The binder, an antibody Fv, covers a mostly helical surface of a DUF3572 domain-containing protein from Paracoccus. This surface combines a nonpolar, leucine-rich patch with charged side chains and a short loop.

Target: MTNPTETARDIADRLMLHVLGDPELLSSLMGRSGITPDQLRALVNGPDIHGFILDFVAESDDRVMQCADATGISAAEIGHAARLLNRRD

Starting binder: VH: QVQLVQSGAEVKKPGSSVKVSCKASGYDVDVYFHNWVRQAPGQGLEYLGIINAFFDYINYNEKFKGRVTITADKSTSTAYMELSSLRSEDTAVYYCARLDVETPRRDENTNVWGQGTMVTVSS VL: DVVMTQSPLSLPVTLGQPASISCRSSQSLVLSGGSSRLYWFQQRPGQSPRRLIYQASNRASGVPDRFSGSGSGTDFTLKISRVEAEDVGVYYCMQNIKKPITFGQGTKLEIK

Predicted complex (target, then binder):
Amino acid sequence: MTNPTETARDIADRLMLHVLGDPELLSSLMGRSGITPDQLRALVNGPDIHGFILDFVAESDDRVMQCADATGISAAEIGHAARLLNRRD
Amino acid sequence: QVQLVQSGAEVKKPGSSVKVSCKASGYDVDVYFHNWVRQAPGQGLEYLGIINAFFDYINYNEKFKGRVTITADKSTSTAYMELSSLRSEDTAVYYCARLDVETPRRDENTNVWGQGTMVTVSS
Amino acid sequence: DVVMTQSPLSLPVTLGQPASISCRSSQSLVLSGGSSRLYWFQQRPGQSPRRLIYQASNRASGVPDRFSGSGSGTDFTLKISRVEAEDVGVYYCMQNIKKPITFGQGTKLEIK
């Protein structure tokens, strides 16, 4: 059995591929953050992409449900991954 | 409407390189993820890697460690796969595909494969 | 890498009869209580592969209902309830739980 952090990273990676491949989600991501295409390319290829994607998806119940339907990852699993990788006090 | 058209068959000597092209029609090549898969004669399918050129996102199968290079050219809407240091075991049909298992399951545009390119490596 | 093992590798079938193809993975394809990350592809003679089944049991768009997928975890089955002439080809299972994506060896379905 894979440890919880490794599973959370796998979940985030799958969500990243879905978000980046969906024009509506990508437009929302860029609008939410004010990020330029060059900054997004750097983020995608850097160490912070998984946390960034999980925060984006988990901010909206509609996004969580859309992503869950598209990927087959449950809303509960998405939420848990977000809490685990982006621990905030 | 959407389709992927690959370059023609090639015969190569061991130690050389091959570069297979894959032209996207009906959409811009850099908007979607594209996968490369090969199939040796009488064998199963083997995954090589994935690209999204808009994000400069590339991931390779580690088995090919530094021998495979995947690129794309938006101006010609064409993806490329180059395999170097060729061996006889690299003889295969090479496919480009939108192997999209993480987008809407109902969309027929998520199963677009090129026609394949036969690469023969022989002395 | 996750090893995908299919059986049989060659499957001669009489027209109108059922066919069953097994696929076994070297590790679980279930991601934290979710769906199994197992996909079935069909490659007709001289054609590129096409997706038949996603996430173990869901038929892709345009796939006839005589095709069904079942199984979970490490053991999966593709069934064709009544084989037709157009079903001739090679069938592959594929996993997408761990990088790299890996395929089974293929099962060649033939009409005897």

Numbering is sequential along each chain. Binder residues are labelled heavy-chain or light-chain; all others belong to the target. Every structure and every verdict on binding comes from computation, not measurement. The parent sequence is the best design so far, and edits are carried forward only where stated.

## Trial 1

With isoleucine in place of both heavy-chain Phe55 and light-chain Leu31, predicted affinity decreases sharply. The phenylalanine lay against Leu20, Leu26, Leu40 and Val44, the leucine against Ile11, Arg14 and Ile73. The variant cannot be placed reliably, so neither edit can be singled out.

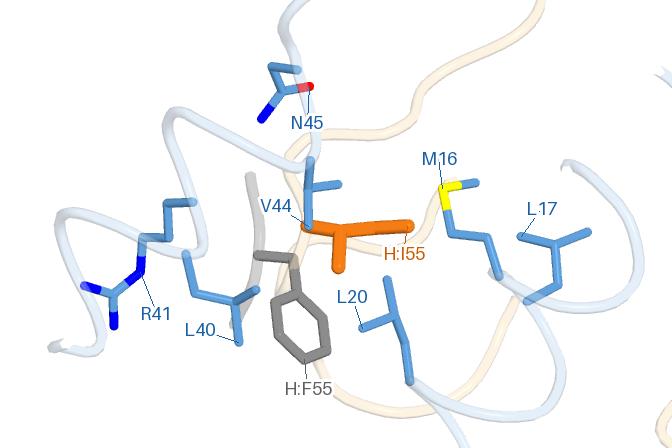
Isoleucine (orange) in place of heavy-chain Phe55 (gray), overlaid on the parent pose near target Leu20, Leu40 and Val44 (blue). Only one of the repeated predictions is pictured each time, with dashes for its possible hydrogen bonds; a bond that most other predictions lack is treated as absent in the text.

## Trial 2

Tyrosine in place of heavy-chain Glu102, with phenylalanine in place of light-chain Arg37, outperforms the parent sequence in silico. The first edit trades a salt bridge to Arg14 for packing against Leu17. The second removes a positive charge beside Arg14, plausibly easing repulsion, and sets a ring against Arg14 and Gly72. Both are kept.

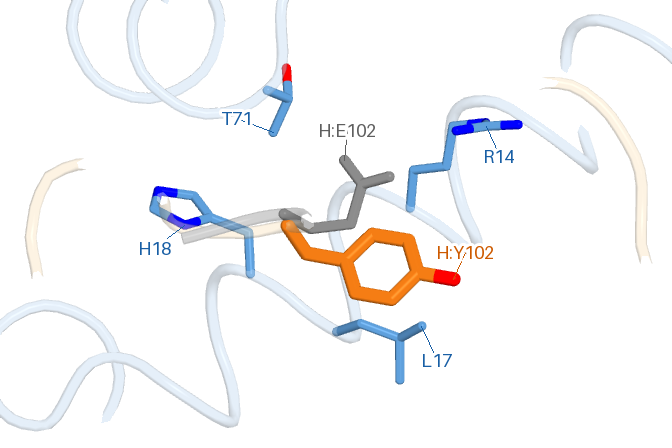
Tyrosine in place of heavy-chain Glu102, with Arg14, Leu17 and His18.

## Trial 3

Aspartate in place of both heavy-chain Tyr57 and light-chain Lys99 greatly reduces predicted binding. No dependable pose emerges. The tyrosine covered nonpolar surface at Leu17 and the lysine paired with Asp13, so a negative charge may be unwelcome at either site.

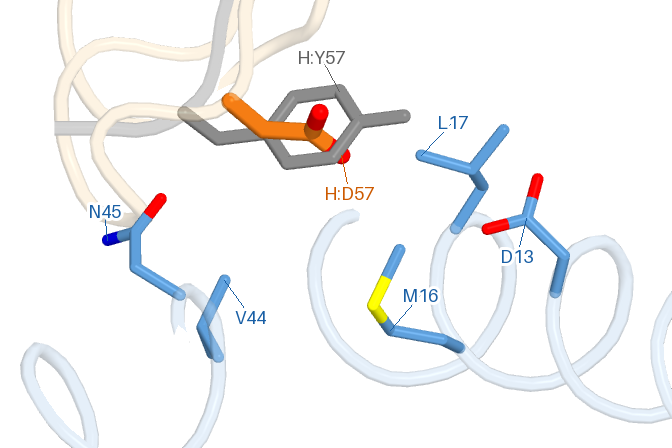
Aspartate in place of heavy-chain Tyr57, overlaid on the parent pose near Met16, Leu17 and Val44.

## Trial 4

With serine in place of heavy-chain Arg105 and heavy-chain Arg106, predicted binding is essentially unchanged. A salt bridge to Asp69 disappears, along with contacts to Ala70, Gly21 and Asp22. These apparently contribute little overall.

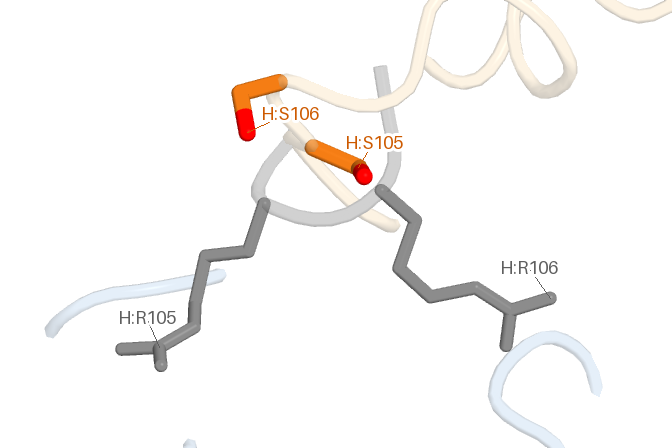
Serine in place of heavy-chain Arg105 and heavy-chain Arg106, with the parent overlaid on the new pose.

## Trial 5

With leucine in place of heavy-chain Asn52 and isoleucine in place of heavy-chain Phe55, the modelled interface improves. The leucine reaches Leu20, whereas asparagine had no lasting contact. The isoleucine retains Leu20, Leu40 and Val44, while heavy-chain Phe54 picks up Leu26 and Met30. Both edits are kept. Since this isoleucine also appears in trial 1, that loss may reflect the light-chain edit or the absence of the new leucine.

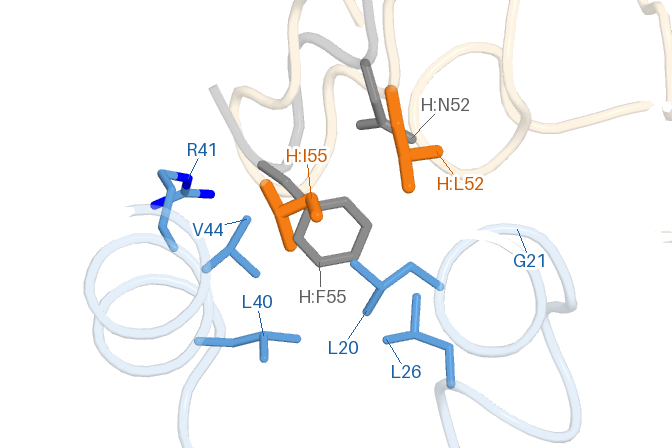
Leucine in place of heavy-chain Asn52 and isoleucine in place of heavy-chain Phe55, with Leu20, Leu40 and Val44.

## Trial 6

Tryptophan in place of heavy-chain Tyr57, with proline in place of light-chain Phe37, increases predicted affinity. Tryptophan rests on Leu17 as tyrosine did. Proline only grazes Arg14, but light-chain Leu31 now meets Arg14 and Gly72, and light-chain Ser32 hydrogen-bonds to the Ser74 backbone, suggesting that their loop settles differently. Both edits are kept, their separate contributions unknown.

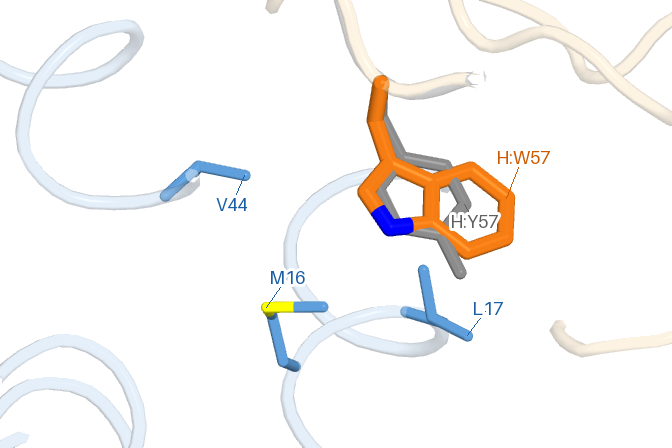
Tryptophan in place of heavy-chain Tyr57, with Met16, Leu17 and Val44.

## Trial 7

Leucine in place of heavy-chain Phe33 is inferior by the score. The side chain keeps Gly21 but shifts from Leu17 to Leu20, and heavy-chain Phe54 loses its backbone hydrogen bond to Arg41. A flat ring probably fits better over the shallow surface that glycine leaves on a helix.

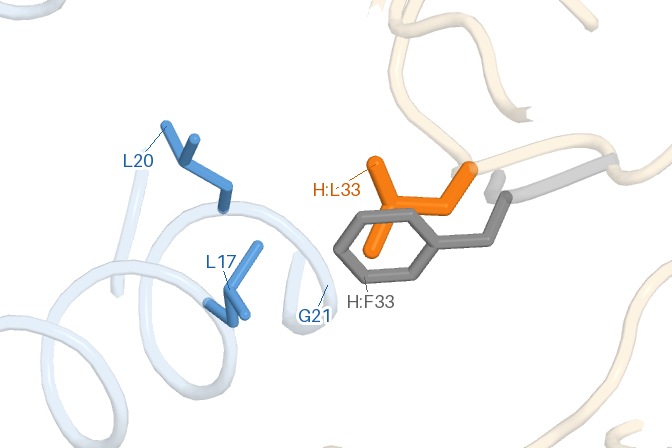
Leucine in place of heavy-chain Phe33, with Leu17, Leu20 and Gly21.

## Trial 8

With leucine in place of heavy-chain Val31, predicted binding is improved, and the edit is kept. Both side chains brush Gly21 and Pro23, but the longer one also skims Leu26. Extra nonpolar coverage may help, though such faint contact is a thin explanation.

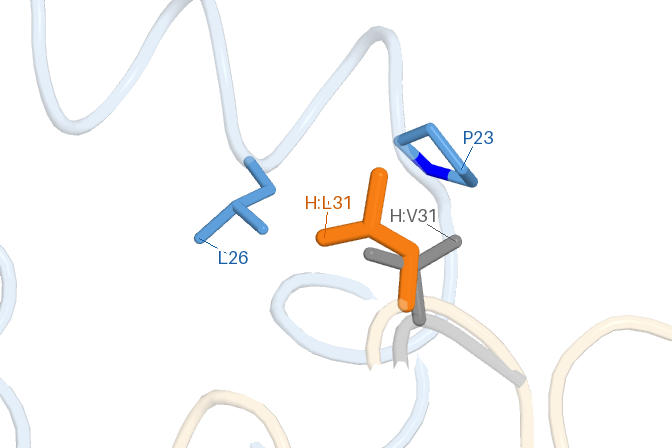
Leucine in place of heavy-chain Val31, with Pro23 and Leu26.

## Trial 9

Arginine in place of heavy-chain Asn109, with glycine in place of light-chain Ser32, leaves predicted affinity about level. The heavy-chain position has no stable target contact either way. Glycine gives up hydrogen bonds to Ser74 and Glu77, perhaps offset by new packing elsewhere against Arg14 and Ile73.

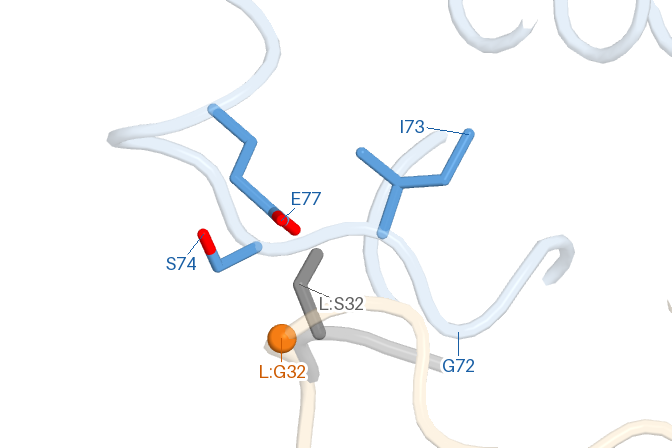
Glycine in place of light-chain Ser32, with Ser74 and Glu77.

## Trial 10

With leucine in place of heavy-chain Trp57 and histidine in place of light-chain Gly34, the modelled interface deteriorates. Leucine still meets Leu17, and histidine, like glycine, only brushes Gly72. Losing the broad ring or glycine's backbone freedom could matter, but the contacts do not settle it.

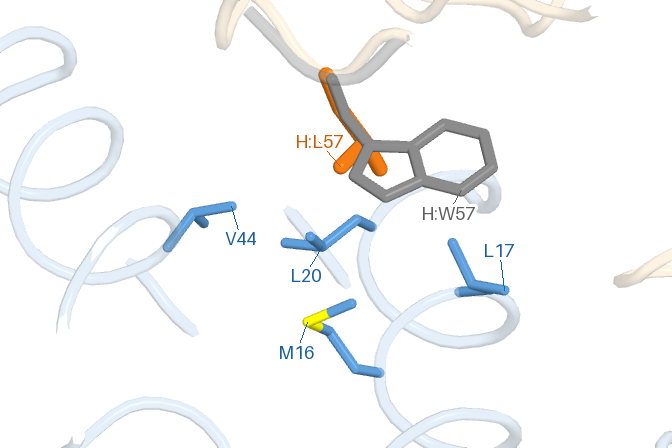
Leucine in place of heavy-chain Trp57, with Met16, Leu17 and Val44.

## Trial 11

Lysine in place of heavy-chain Thr103, with leucine in place of light-chain Lys99, underperforms badly in silico. The threonine nestled against His18, Gly21 and Asp22; its replacement instead engages Asp69 and Ala70. The light-chain edit removes the salt bridge to Asp13. Either loss could outweigh the new salt bridge to Asp69.

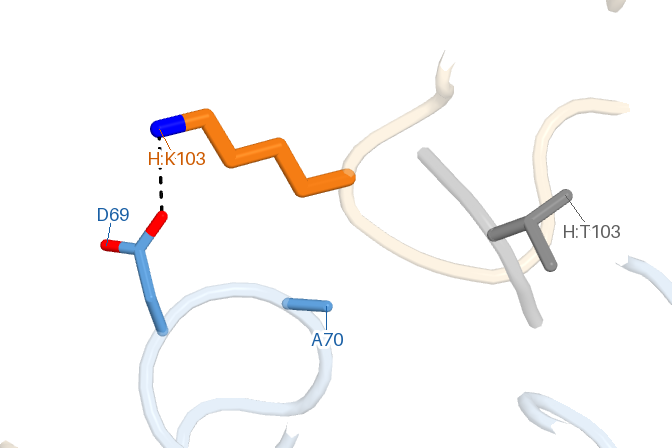
Lysine in place of heavy-chain Thr103 near Asp69 and Ala70, with the parent overlaid on the new pose.

## Trial 12

With leucine in place of heavy-chain Ala53 and glutamate in place of heavy-chain Asp107, predicted affinity decreases. Neither position consistently touches the target, so the effect is presumably indirect: heavy-chain Tyr32 leaves Pro23, and heavy-chain Arg105 loses a salt bridge to Asp22.

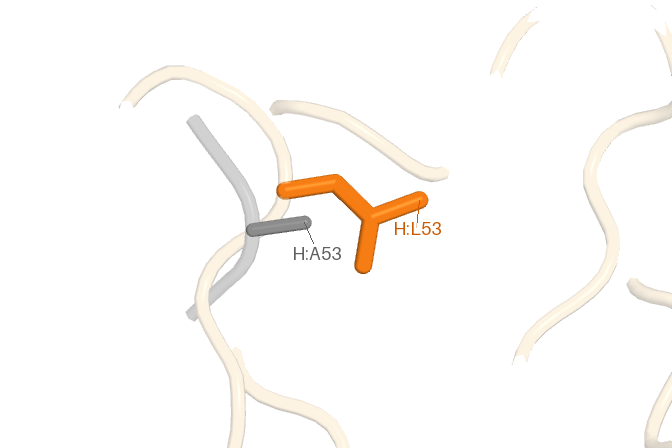
Leucine in place of heavy-chain Ala53, with no target residue close enough to draw.

## Trial 13

Glycine in place of both light-chain Ser32 and light-chain Asn96 roughly matches the parent sequence in silico. The first glycine hydrogen-bonds to Glu77 through its backbone, and the second preserves a backbone bond to Arg14. Such bonds need no side chain, which may explain the tolerance.

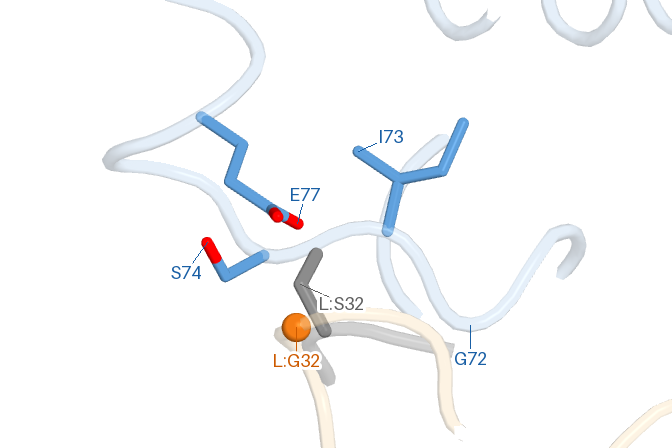
Glycine in place of light-chain Ser32, with Gly72, Ile73, Ser74 and Glu77.

## Trial 14

Methionine in place of heavy-chain Phe33, with valine in place of heavy-chain Phe54, reduces predicted binding. Methionine exchanges Leu17 for Leu20, while the short valine keeps Pro37 but loses Leu26, Met30 and the bond to Arg41. The salt bridge to Asp13 also goes. Removing either ring could be responsible.

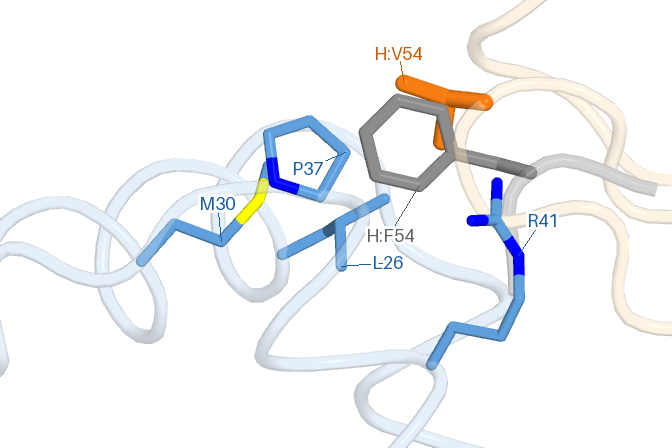
Valine in place of heavy-chain Phe54, with Leu26, Met30, Pro37 and Arg41.

## Trial 15

Leucine in place of heavy-chain Phe33, now in a parent sequence carrying heavy-chain Leu31, is far inferior by the score. Again the side chain leaves Leu17 and the backbone bond to Arg41 breaks. Heavy-chain Ile55 also slips off Leu20, suggesting that the ring helps position the neighbouring loop.

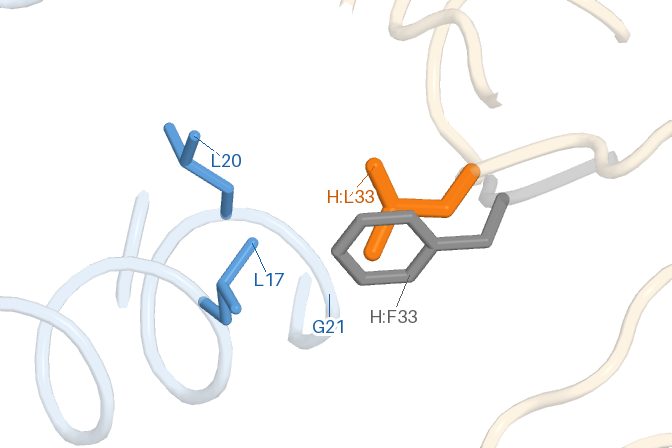
Leucine in place of heavy-chain Phe33, beside Leu17, Leu20 and Gly21.

## Trial 16

With alanine in place of light-chain Ser35, predicted binding is about the same. Glancing contact with Thr71 and Gly72 becomes firmer packing against Gly72, apparently too small a change to matter.

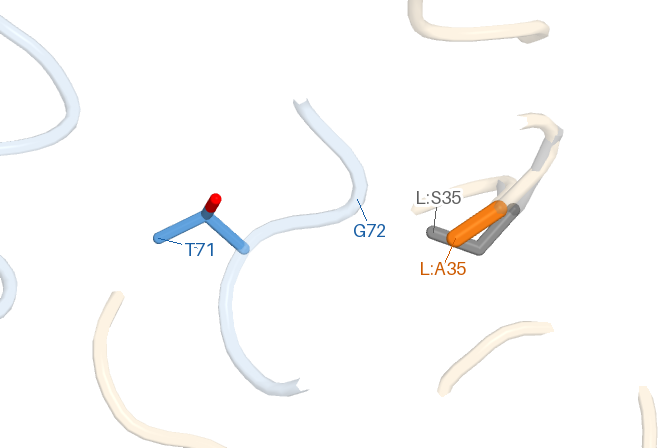
Alanine in place of light-chain Ser35, with Thr71 and Gly72.

## The resulting design

The best design comes from trial 8 and far outperforms the start in silico. It carries the heavy-chain edits to Leu31, Leu52, Ile55, Trp57 and Tyr102, plus light-chain Pro37.

Final binder: VH: QVQLVQSGAEVKKPGSSVKVSCKASGYDVDLYFHNWVRQAPGQGLEYLGIILAFIDWINYNEKFKGRVTITADKSTSTAYMELSSLRSEDTAVYYCARLDVYTPRRDENTNVWGQGTMVTVSS VL: DVVMTQSPLSLPVTLGQPASISCRSSQSLVLSGGSSPLYWFQQRPGQSPRRLIYQASNRASGVPDRFSGSGSGTDFTLKISRVEAEDVGVYYCMQNIKKPITFGQGTKLEIK

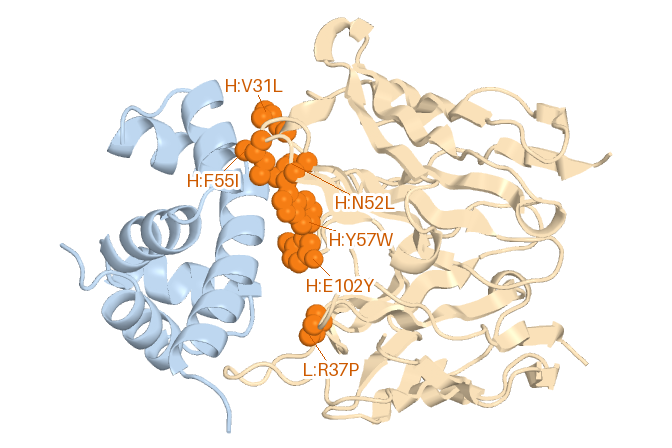
The final complex, with the target pale blue, the binder pale orange and side chains that differ from the start as orange spheres.

The predictions favor nonpolar coverage of Leu17, Leu20, Gly21 and the adjoining Leu26, Met30, Leu40 and Val44. The clearest single-edit evidence supports phenylalanine at heavy-chain 33 and leucine over valine at heavy-chain 31. Paired edits suggest aromatic rings at heavy-chain 54, 57 and 102, and branched nonpolar side chains at heavy-chain 52 and 55.

Around this core, again on paired evidence, the predictions favor threonine at heavy-chain 103, lysine at light-chain 99 opposite Asp13, and an uncharged residue at light-chain 37 beside Arg14. Smaller side chains appear tolerated at heavy-chain 105 and 106 and at light-chain 32, 35 and 96. The changes to avoid, by prediction, are replacing the ring at heavy-chain 33 and, less certainly, putting charge on the nonpolar patch, breaking the Asp13 salt bridge or enlarging heavy-chain 53 and 107 together.